Reading a Binding Surface Step by Step: A Two-Helix Minibinder on a CULT Domain

The target is a CULT domain-containing protein, and the sequence used here may be one domain of it. CULT domains belong to the same family as the thalidomide-binding domain of cereblon.

Target sequence: MDEILTTTAQPSDATVPLPQRDETVRCSACTHTITHNRAAIEVDGSHEHTFRNPAGYSFHVLCFSEAPGCLTTGVPTSEASWFRGFQWCYSLCAACHQHLGWRYLSTQRSFEGLIATRLLRPR

The binder is a minibinder of 67 residues, and the work began from this design.

Starting binder sequence: NRKMTDFEYFEEAHKLAIQNKKENEELFKEAREKGLSEEETRRRAKAIVEKFRKKNLALLQRFYKSQ

This is the structural model for those sequences.
Amino acid sequence: MDEILTTTAQPSDATVPLPQRDETVRCSACTHTITHNRAAIEVDGSHEHTFRNPAGYSFHVLCFSEAPGCLTTGVPTSEASWFRGFQWCYSLCAACHQHLGWRYLSTQRSFEGLIATRLLRPR
Amino acid sequence: NRKMTDFEYFEEAHKLAIQNKKENEELFKEAREKGLSEEETRRRAKAIVEKFRKKNLALLQRFYKSQ
């Protein structure tokens, strides 16, 4: 009994890696390398969030698992934290010290919430 | 020097980021409109970077000192 067959071969989208364009995410002020698009993550179901601080300023925040080009400063605090269960510290560009966002910390993990308008991102 | 609060640090850092962005936008607009050379544009861009690097560092130093 043979069943030779076949099939409808799906056109292969041969998983040839697409040529990588610049994946680098840089500081808008000085172009220092901050992180990479591969570090992008979702937190609370989204990579992107819009938050308002107590003074009423709105921030478009992008979440990354790491931001090696940042300098973390200050003592972690939960005051006005936008992510439940996380404390935060300021994250600055390590080269020019522009405030880029916040490092969020819990007992289980950490991540970076970075202000989109202060980053240069590849298209 | 009195203690600089987190909010005061944030407010000053926010103002610096806005000013930095504005100066960069003005430079690149001028470069486009007047046809500034690549060298002149780069020179001015580096000056803006250094200006705000110094301002941001000074602000950070004041924040740490007040703690």
């Amino acid at each position: 009994m043979d069943e030779i067959l076949t099939t409808t071969a799906q056109p292969s989208d041969a998983t040839v890696p697409l040529p990588q364009r610049d994946e680098t995410v840089r500081c808008s002020a000085c172009t220092h390398t901050i992180t990479h698009n591969r570090a992008a993550i979702e937190v609370d179901g989204s990579h992107e969030h819009t938050f308002r601080n107590p003074a009423g300023y709105s921030f478009h925040v992008l979440c990354f698992s790491e931001a090696p080009g940042c300098l973390t400063t200050g003592v972690p605090t939960s005051e006005a934290s936008w992510f439940r269960g996380f404390q935060w510290c300021y994250s600055l560009c390590a080269a020019c010290h522009q405030h880029l966002g916040w490092r969020y910390l819990s007992t289980q993990r950490s991540f970076e919430g970075l202000i989109a308008t202060r980053l240069l991102r590849p298209r | 020097n009195r203690k600089m609060t987190d909010f005061e640090y944030f407010e000053e850092a926010h103002k610096l980021a806005i000013q930095n962005k504005k100066e960069n936008e003005e430079l690149f607009k001028e470069a486009r409109e007047k046809g500034l050379s690549e060298e002149e544009t780069r020179r001015r861009a580096k000056a803006i970077v250094e200006k705000f690097r110094k301002k941001n560092l000074a602000l950070l130093q004041r924040f740490y000192k007040s703690q």

Every structure and every outcome described here was computed; nothing was measured in an assay, so whether any of these designs really binds is unknown.

The site on the target combined an aromatic patch with polar loops. Tyr57, Phe59, Tyr90 and Trp102 lay on strands, while Cys96, His97, Gln98, His99 and Arg118 lay in loops around them. Two binder helices covered this surface. On the first, Phe10 packed against Tyr57, Phe59, Tyr90 and His99 of the target, Glu11 hydrogen-bonded to Tyr57, and His14 hydrogen-bonded to Arg118. On the second, the side chain of Asn56 hydrogen-bonded to the backbone of Cys96, Leu60 packed on Leu92 and His97, and Tyr64 hydrogen-bonded to Thr73. Each step below changed one binder residue and was compared with the reference, the best design up to that point.

The first step made the edit D6H, near the start of the first helix. Predicted affinity rose, and the edited design became the reference. Asp6 had met the target only through its backbone, which hydrogen-bonded to Tyr90. His6 packed on Trp88 and Tyr90, and its side chain hydrogen-bonded to Tyr90. A likely reason is that an aromatic ring suits an aromatic surface better than a small charged group does.

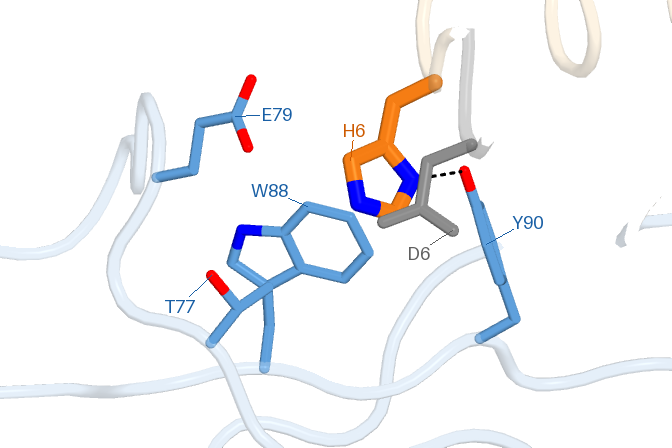
D6H, with the old side chain in gray, the new one in orange, and target residues Thr77, Glu79, Trp88 and Tyr90 in blue. Only one of the repeated predictions is pictured each time, with dashes for its possible hydrogen bonds; some don't hold up in repeat predictions, and the text doesn't count them.

The next step tested F10Y, at the centre of the first helix's contact face. It was predicted to be strongly damaging, and the reference stayed as it was. Phe10 had packed on Phe59, His99 and Trp102. Tyr10 kept the last two, touched Tyr90 and added a hydrogen bond to Trp102, but lost its packing on Phe59. One new hydrogen bond evidently did not make up for placing a bulky, more polar ring here, though the contacts alone do not account for so large a fall.

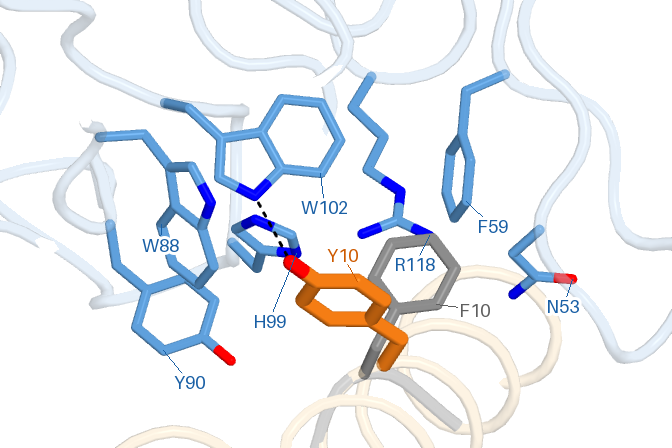
F10Y beside target residues Asn53, Phe59, Trp88, Tyr90, His99, Trp102 and Arg118.

Attention then moved to the second helix with N56D. The modelled interaction became far weaker, and Asn56 was retained. In the reference, Asn56 hydrogen-bonded to the backbone of Cys96 and packed on His97 and Gln98. With Asp56, the prediction did not settle on a dependable placement of the binder, so no new contacts can be read from it. The two side chains are similar in size, which makes the added negative charge, and the loss of the amide, the likely problem.

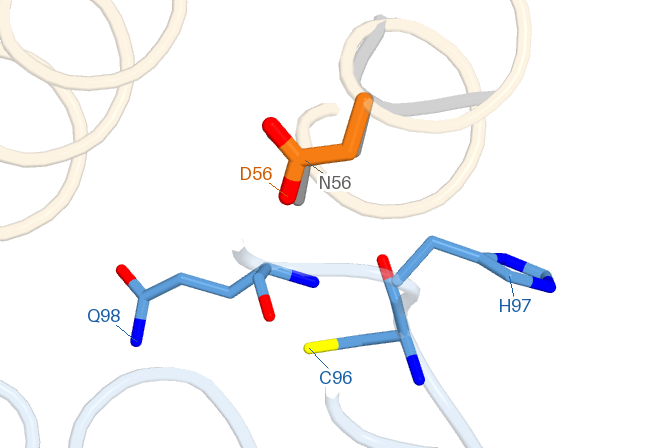
N56D laid onto the earlier design's pose, with target residues Cys96, His97 and Gln98.

One residue further along, the edit was L57N. Predicted affinity fell sharply, so the edit was dropped. Leu57 had made only marginal contact with His97 of the target, whereas Asn57 packed on that residue and hydrogen-bonded to it. The contacts therefore improved while the prediction got much worse, and they do not explain the result. The loss of a nonpolar side chain may have cost more than the hydrogen bond returned.

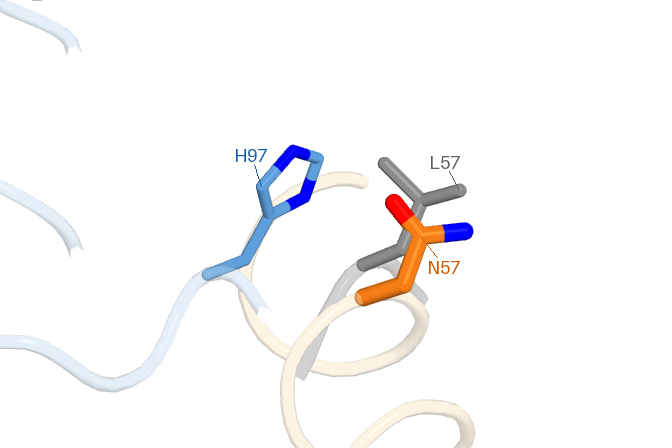
L57N next to target residue His97.

The following step placed an acid on the first helix with A13D. This was predicted to be damaging, and the reference did not change. Ala13 had packed on His99. Asp13 still did, and it also formed a salt bridge with Arg118 of the target. Around it, however, Phe10 gave up His99 and Trp102 for Tyr57, and Ala17 no longer packed on Arg118. The gain of one charge pair may have been outweighed by the cost of burying a charge and by this disturbance of its neighbours.

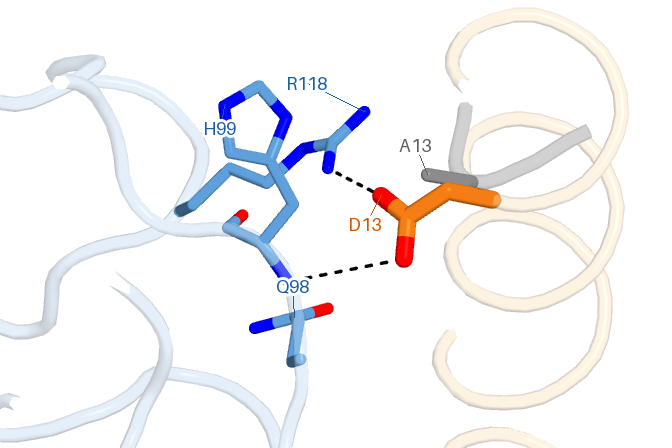
A13D with target residues Gln98, His99 and Arg118.

Position 56 was then revisited with N56S. The edit was predicted to be highly unfavourable, and Asn56 again remained. Ser56 still packed on His97 but lost both the hydrogen bond to the Cys96 backbone and the packing on Gln98. Binder residue Phe52 picked up contacts with Ala29, Cys96 and Gln98, yet these did not rescue the design. Serine is polar but shorter than asparagine, so it probably could not fill the same role. Together with N56D, this suggests that both the reach and the neutral amide of asparagine mattered.

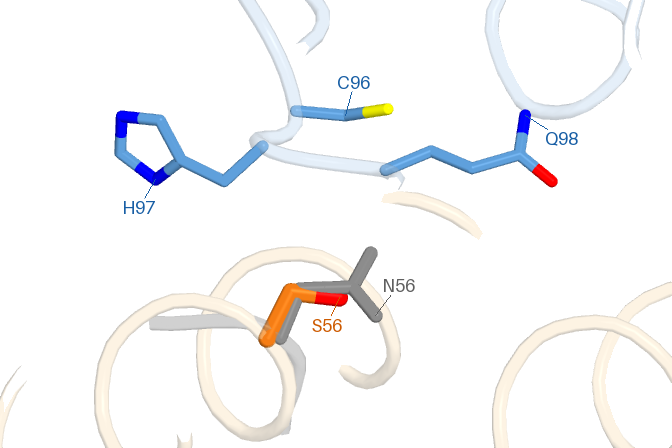
N56S with target residues Cys96, His97 and Gln98.

Position 10 was also tried again, this time with F10E. Predicted affinity rose, and the design carrying both His6 and Glu10 became the reference. The packing of Phe10 on Phe59, His99 and Trp102 was gone. In its place, Glu10 hydrogen-bonded to Asn53, Tyr90 and Trp102 and packed on Tyr90. Nearby, His6 exchanged its side-chain hydrogen bond to Tyr90 for one to Glu79, while its backbone bonded to Tyr90; Phe7 moved from Ala55 to Asn53. The likely lesson is that this aromatic pocket also offers polar groups, which a flexible acid could satisfy several at a time, as Tyr10 had not.

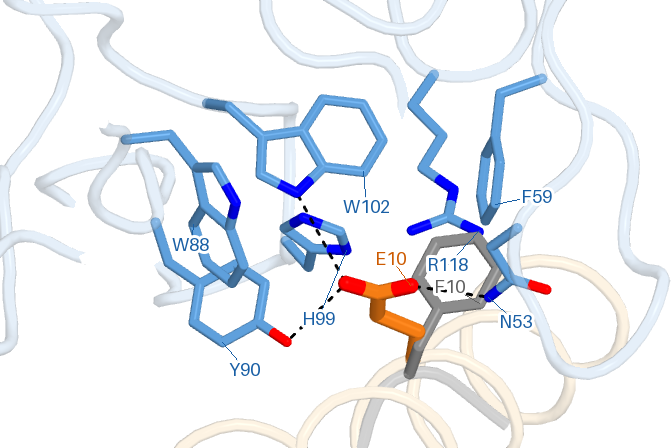
F10E among target residues Asn53, Phe59, Trp88, Tyr90, His99, Trp102 and Arg118.

With that reference in place, H6Y exchanged one aromatic residue for another. Predicted affinity was essentially unchanged, and the edit was not carried forward. Tyr6 lost the hydrogen bond to Glu79 but packed on it, and on Thr77 as well, while keeping Trp88, Tyr90 and the backbone hydrogen bond to Tyr90. The shared aromatic packing probably explains why either residue served.

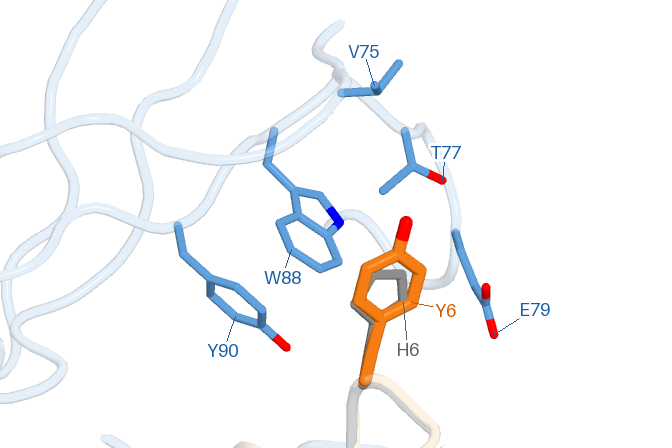
H6Y with target residues Val75, Thr77, Glu79, Trp88 and Tyr90.

E11Q removed a negative charge from the first helix while barely altering the side chain's size. It was predicted to be tolerated, with no gain, so Glu11 stayed. Gln11 hydrogen-bonded to Tyr57 and packed on it, just as Glu11 had. Glu10 lost its hydrogen bond to Trp102, without visible cost. The charge at position 11 seems to have been unimportant.

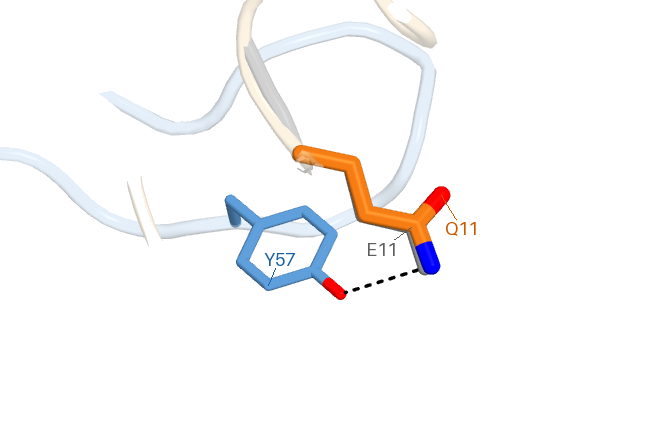
E11Q beside target residue Tyr57.

A bolder edit at the same position, E11R, reversed the charge. The modelled interaction was again about as strong as before, and the reference stood. Arg11 packed on Tyr57 but did not hydrogen-bond to it, and the bond from Glu10 to Trp102 was missing once more. Since all three residues packed on Tyr57, that contact may have been enough at this position, whatever the charge.

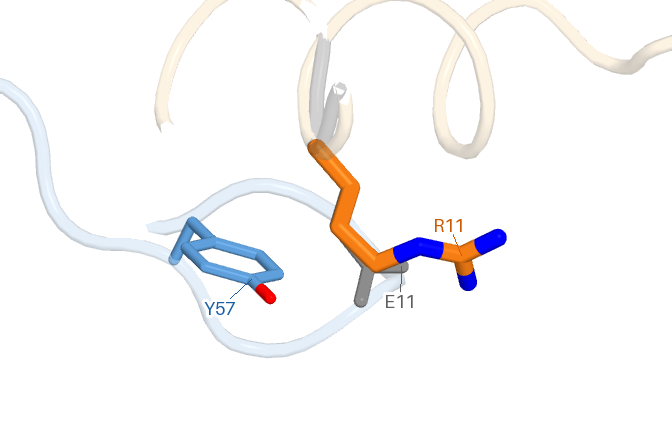
E11R beside target residue Tyr57.

F7M replaced an aromatic side chain with a flexible nonpolar one. No real change in affinity was predicted, and Phe7 was kept. Phe7 had packed on Asn53, Pro54, Glu79 and Ala80 of the target; Met7 packed on Pro54 and Ala55. His6 now packed on Glu79, and Glu10 lost its hydrogen bond to Trp102. A nonpolar side chain of another shape was apparently adequate.

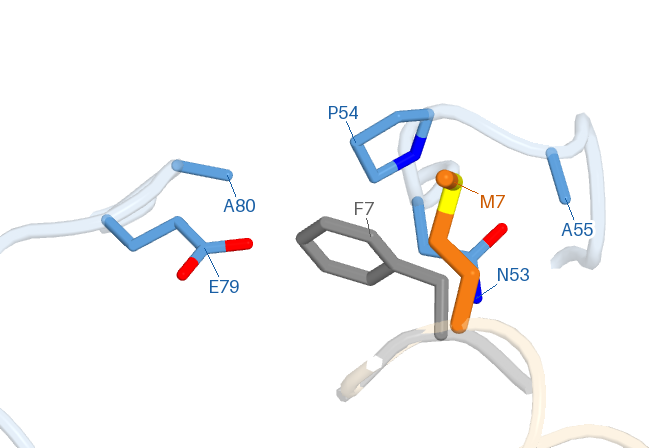
F7M with target residues Asn53, Pro54, Ala55, Glu79 and Ala80.

The same position was then stripped of its side chain by F7G. Even this was predicted to be neutral, and it was not adopted. Gly7 kept only slight contact with Asn53 and Ala55. As with Met7, His6 packed on Glu79 and the bond between Glu10 and Trp102 disappeared. The broad packing of Phe7 therefore seems to have contributed little to the predicted affinity.

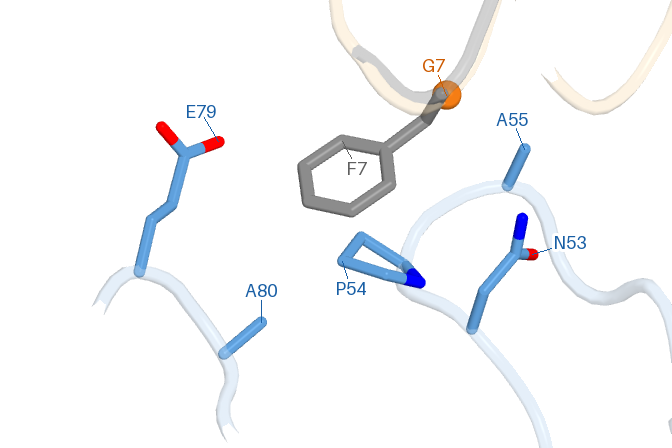
F7G with target residues Asn53, Pro54, Ala55, Glu79 and Ala80.

Y9S cut back a large aromatic residue on the first helix. Predicted affinity fell, and Tyr9 was retained. Tyr9 had packed on Tyr90 and His99, but Ser9 only grazed Tyr90. Contacts from the second helix were lost too: Asn56 with the Cys96 backbone, Leu57 with His97, and Phe63 with Tyr90. The small polar side chain probably could not replace the ring's packing.

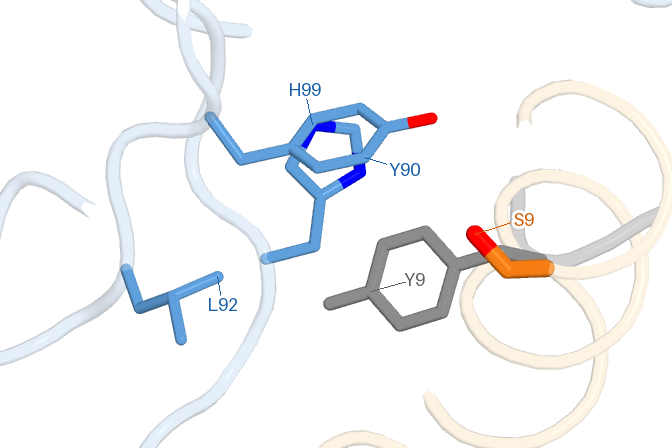
Y9S with target residues Tyr90, Leu92 and His99.

A13S returned to position 13 with a small, uncharged residue. The edit was predicted to make no difference, so Ala13 remained. Ser13 packed on His99 as alanine had. Three hydrogen bonds vanished from the model, namely Glu10 to Trp102, His14 to Arg118, and Asn56 to the Cys96 backbone, and the contacts do not show why this cost nothing. Compared with Asp13, the result fits a position that accepts small neutral residues better than a charge.

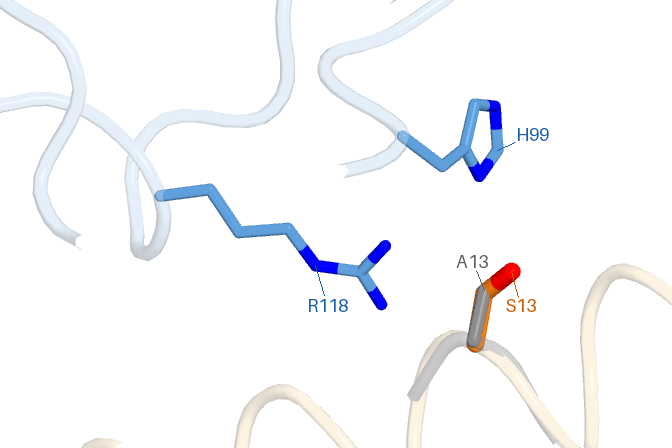
A13S with target residues His99 and Arg118.

L60N put a polar residue on the second helix. It was predicted to be tolerated, and the reference was unchanged. Leu60 had packed on Leu92; Asn60 instead hydrogen-bonded to the backbone of His97. Asn56 lost its bond to the Cys96 backbone and Tyr64 its bond to the Gly74 backbone, while His6 gained packing on Thr77. The new polar contact may have offset the lost nonpolar one.

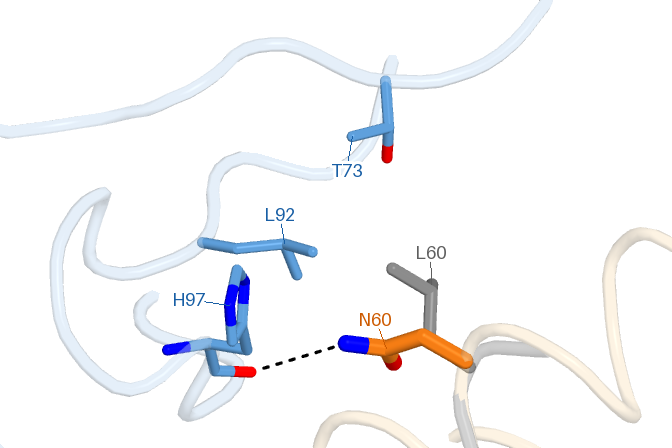
L60N with target residues Thr73, Leu92 and His97.

A17T added a slightly larger, polar side chain to the first helix. Predicted affinity held steady, and Ala17 was kept. Thr17 packed on Arg118, as alanine had, and gained a hydrogen bond to Gln98, while Asn56 stopped packing on Gln98. One contact with that glutamine was in effect traded for another, which may be why nothing changed overall.

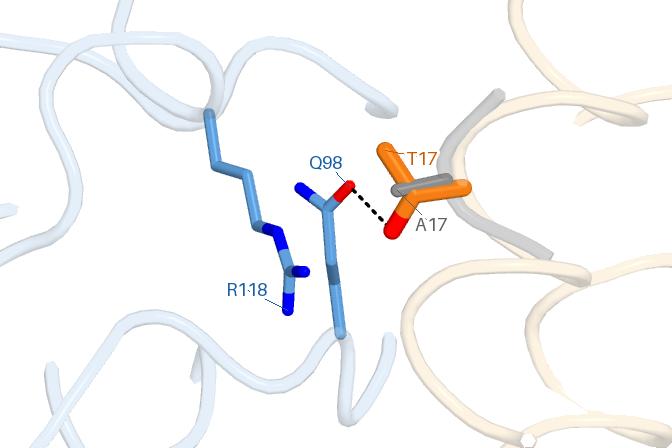
A17T with target residues Gln98 and Arg118.

The best design overall was therefore the one carrying D6H and F10E, and its predicted affinity was far higher than that of the starting binder.

Final binder sequence: NRKMTHFEYEEEAHKLAIQNKKENEELFKEAREKGLSEEETRRRAKAIVEKFRKKNLALLQRFYKSQ

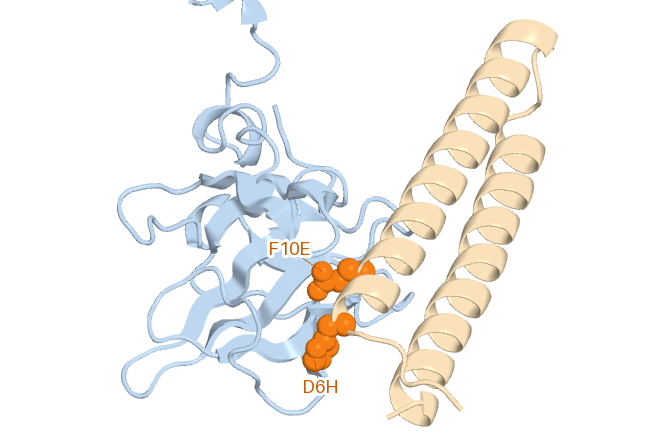
The whole final complex, with the target in pale blue, the binder in pale orange, and the side chains that differ from the start shown as orange spheres.

For this target, the predictions favor a first helix that combines aromatic packing with well-placed polarity. Position 6 wants an aromatic residue over Trp88 and Tyr90, and histidine and tyrosine did equally well. Position 9 favors tyrosine over serine. Position 10 favors glutamate, which can hydrogen-bond to Asn53, Tyr90 and Trp102; tyrosine should be avoided there. The bond to Trp102 alone is not decisive, since several edits lost it without a predicted penalty.

On the second helix, the predictions favor asparagine at position 56 and advise against aspartate or serine. Its hydrogen bond to the Cys96 backbone is a plausible reason but not a complete one, because A13S and L60N lost that bond at no predicted cost. Leucine is preferred to asparagine at position 57, for reasons the contacts leave unclear.

Other positions are more forgiving. Position 13 should stay small and uncharged. Position 11 accepted glutamate, glutamine or arginine, position 7 accepted even glycine, position 17 accepted threonine, and position 60 accepted asparagine. The broader caution is that an added hydrogen bond or salt bridge is not a gain in itself: F10Y, L57N and A13D each added one, and each was predicted to weaken binding.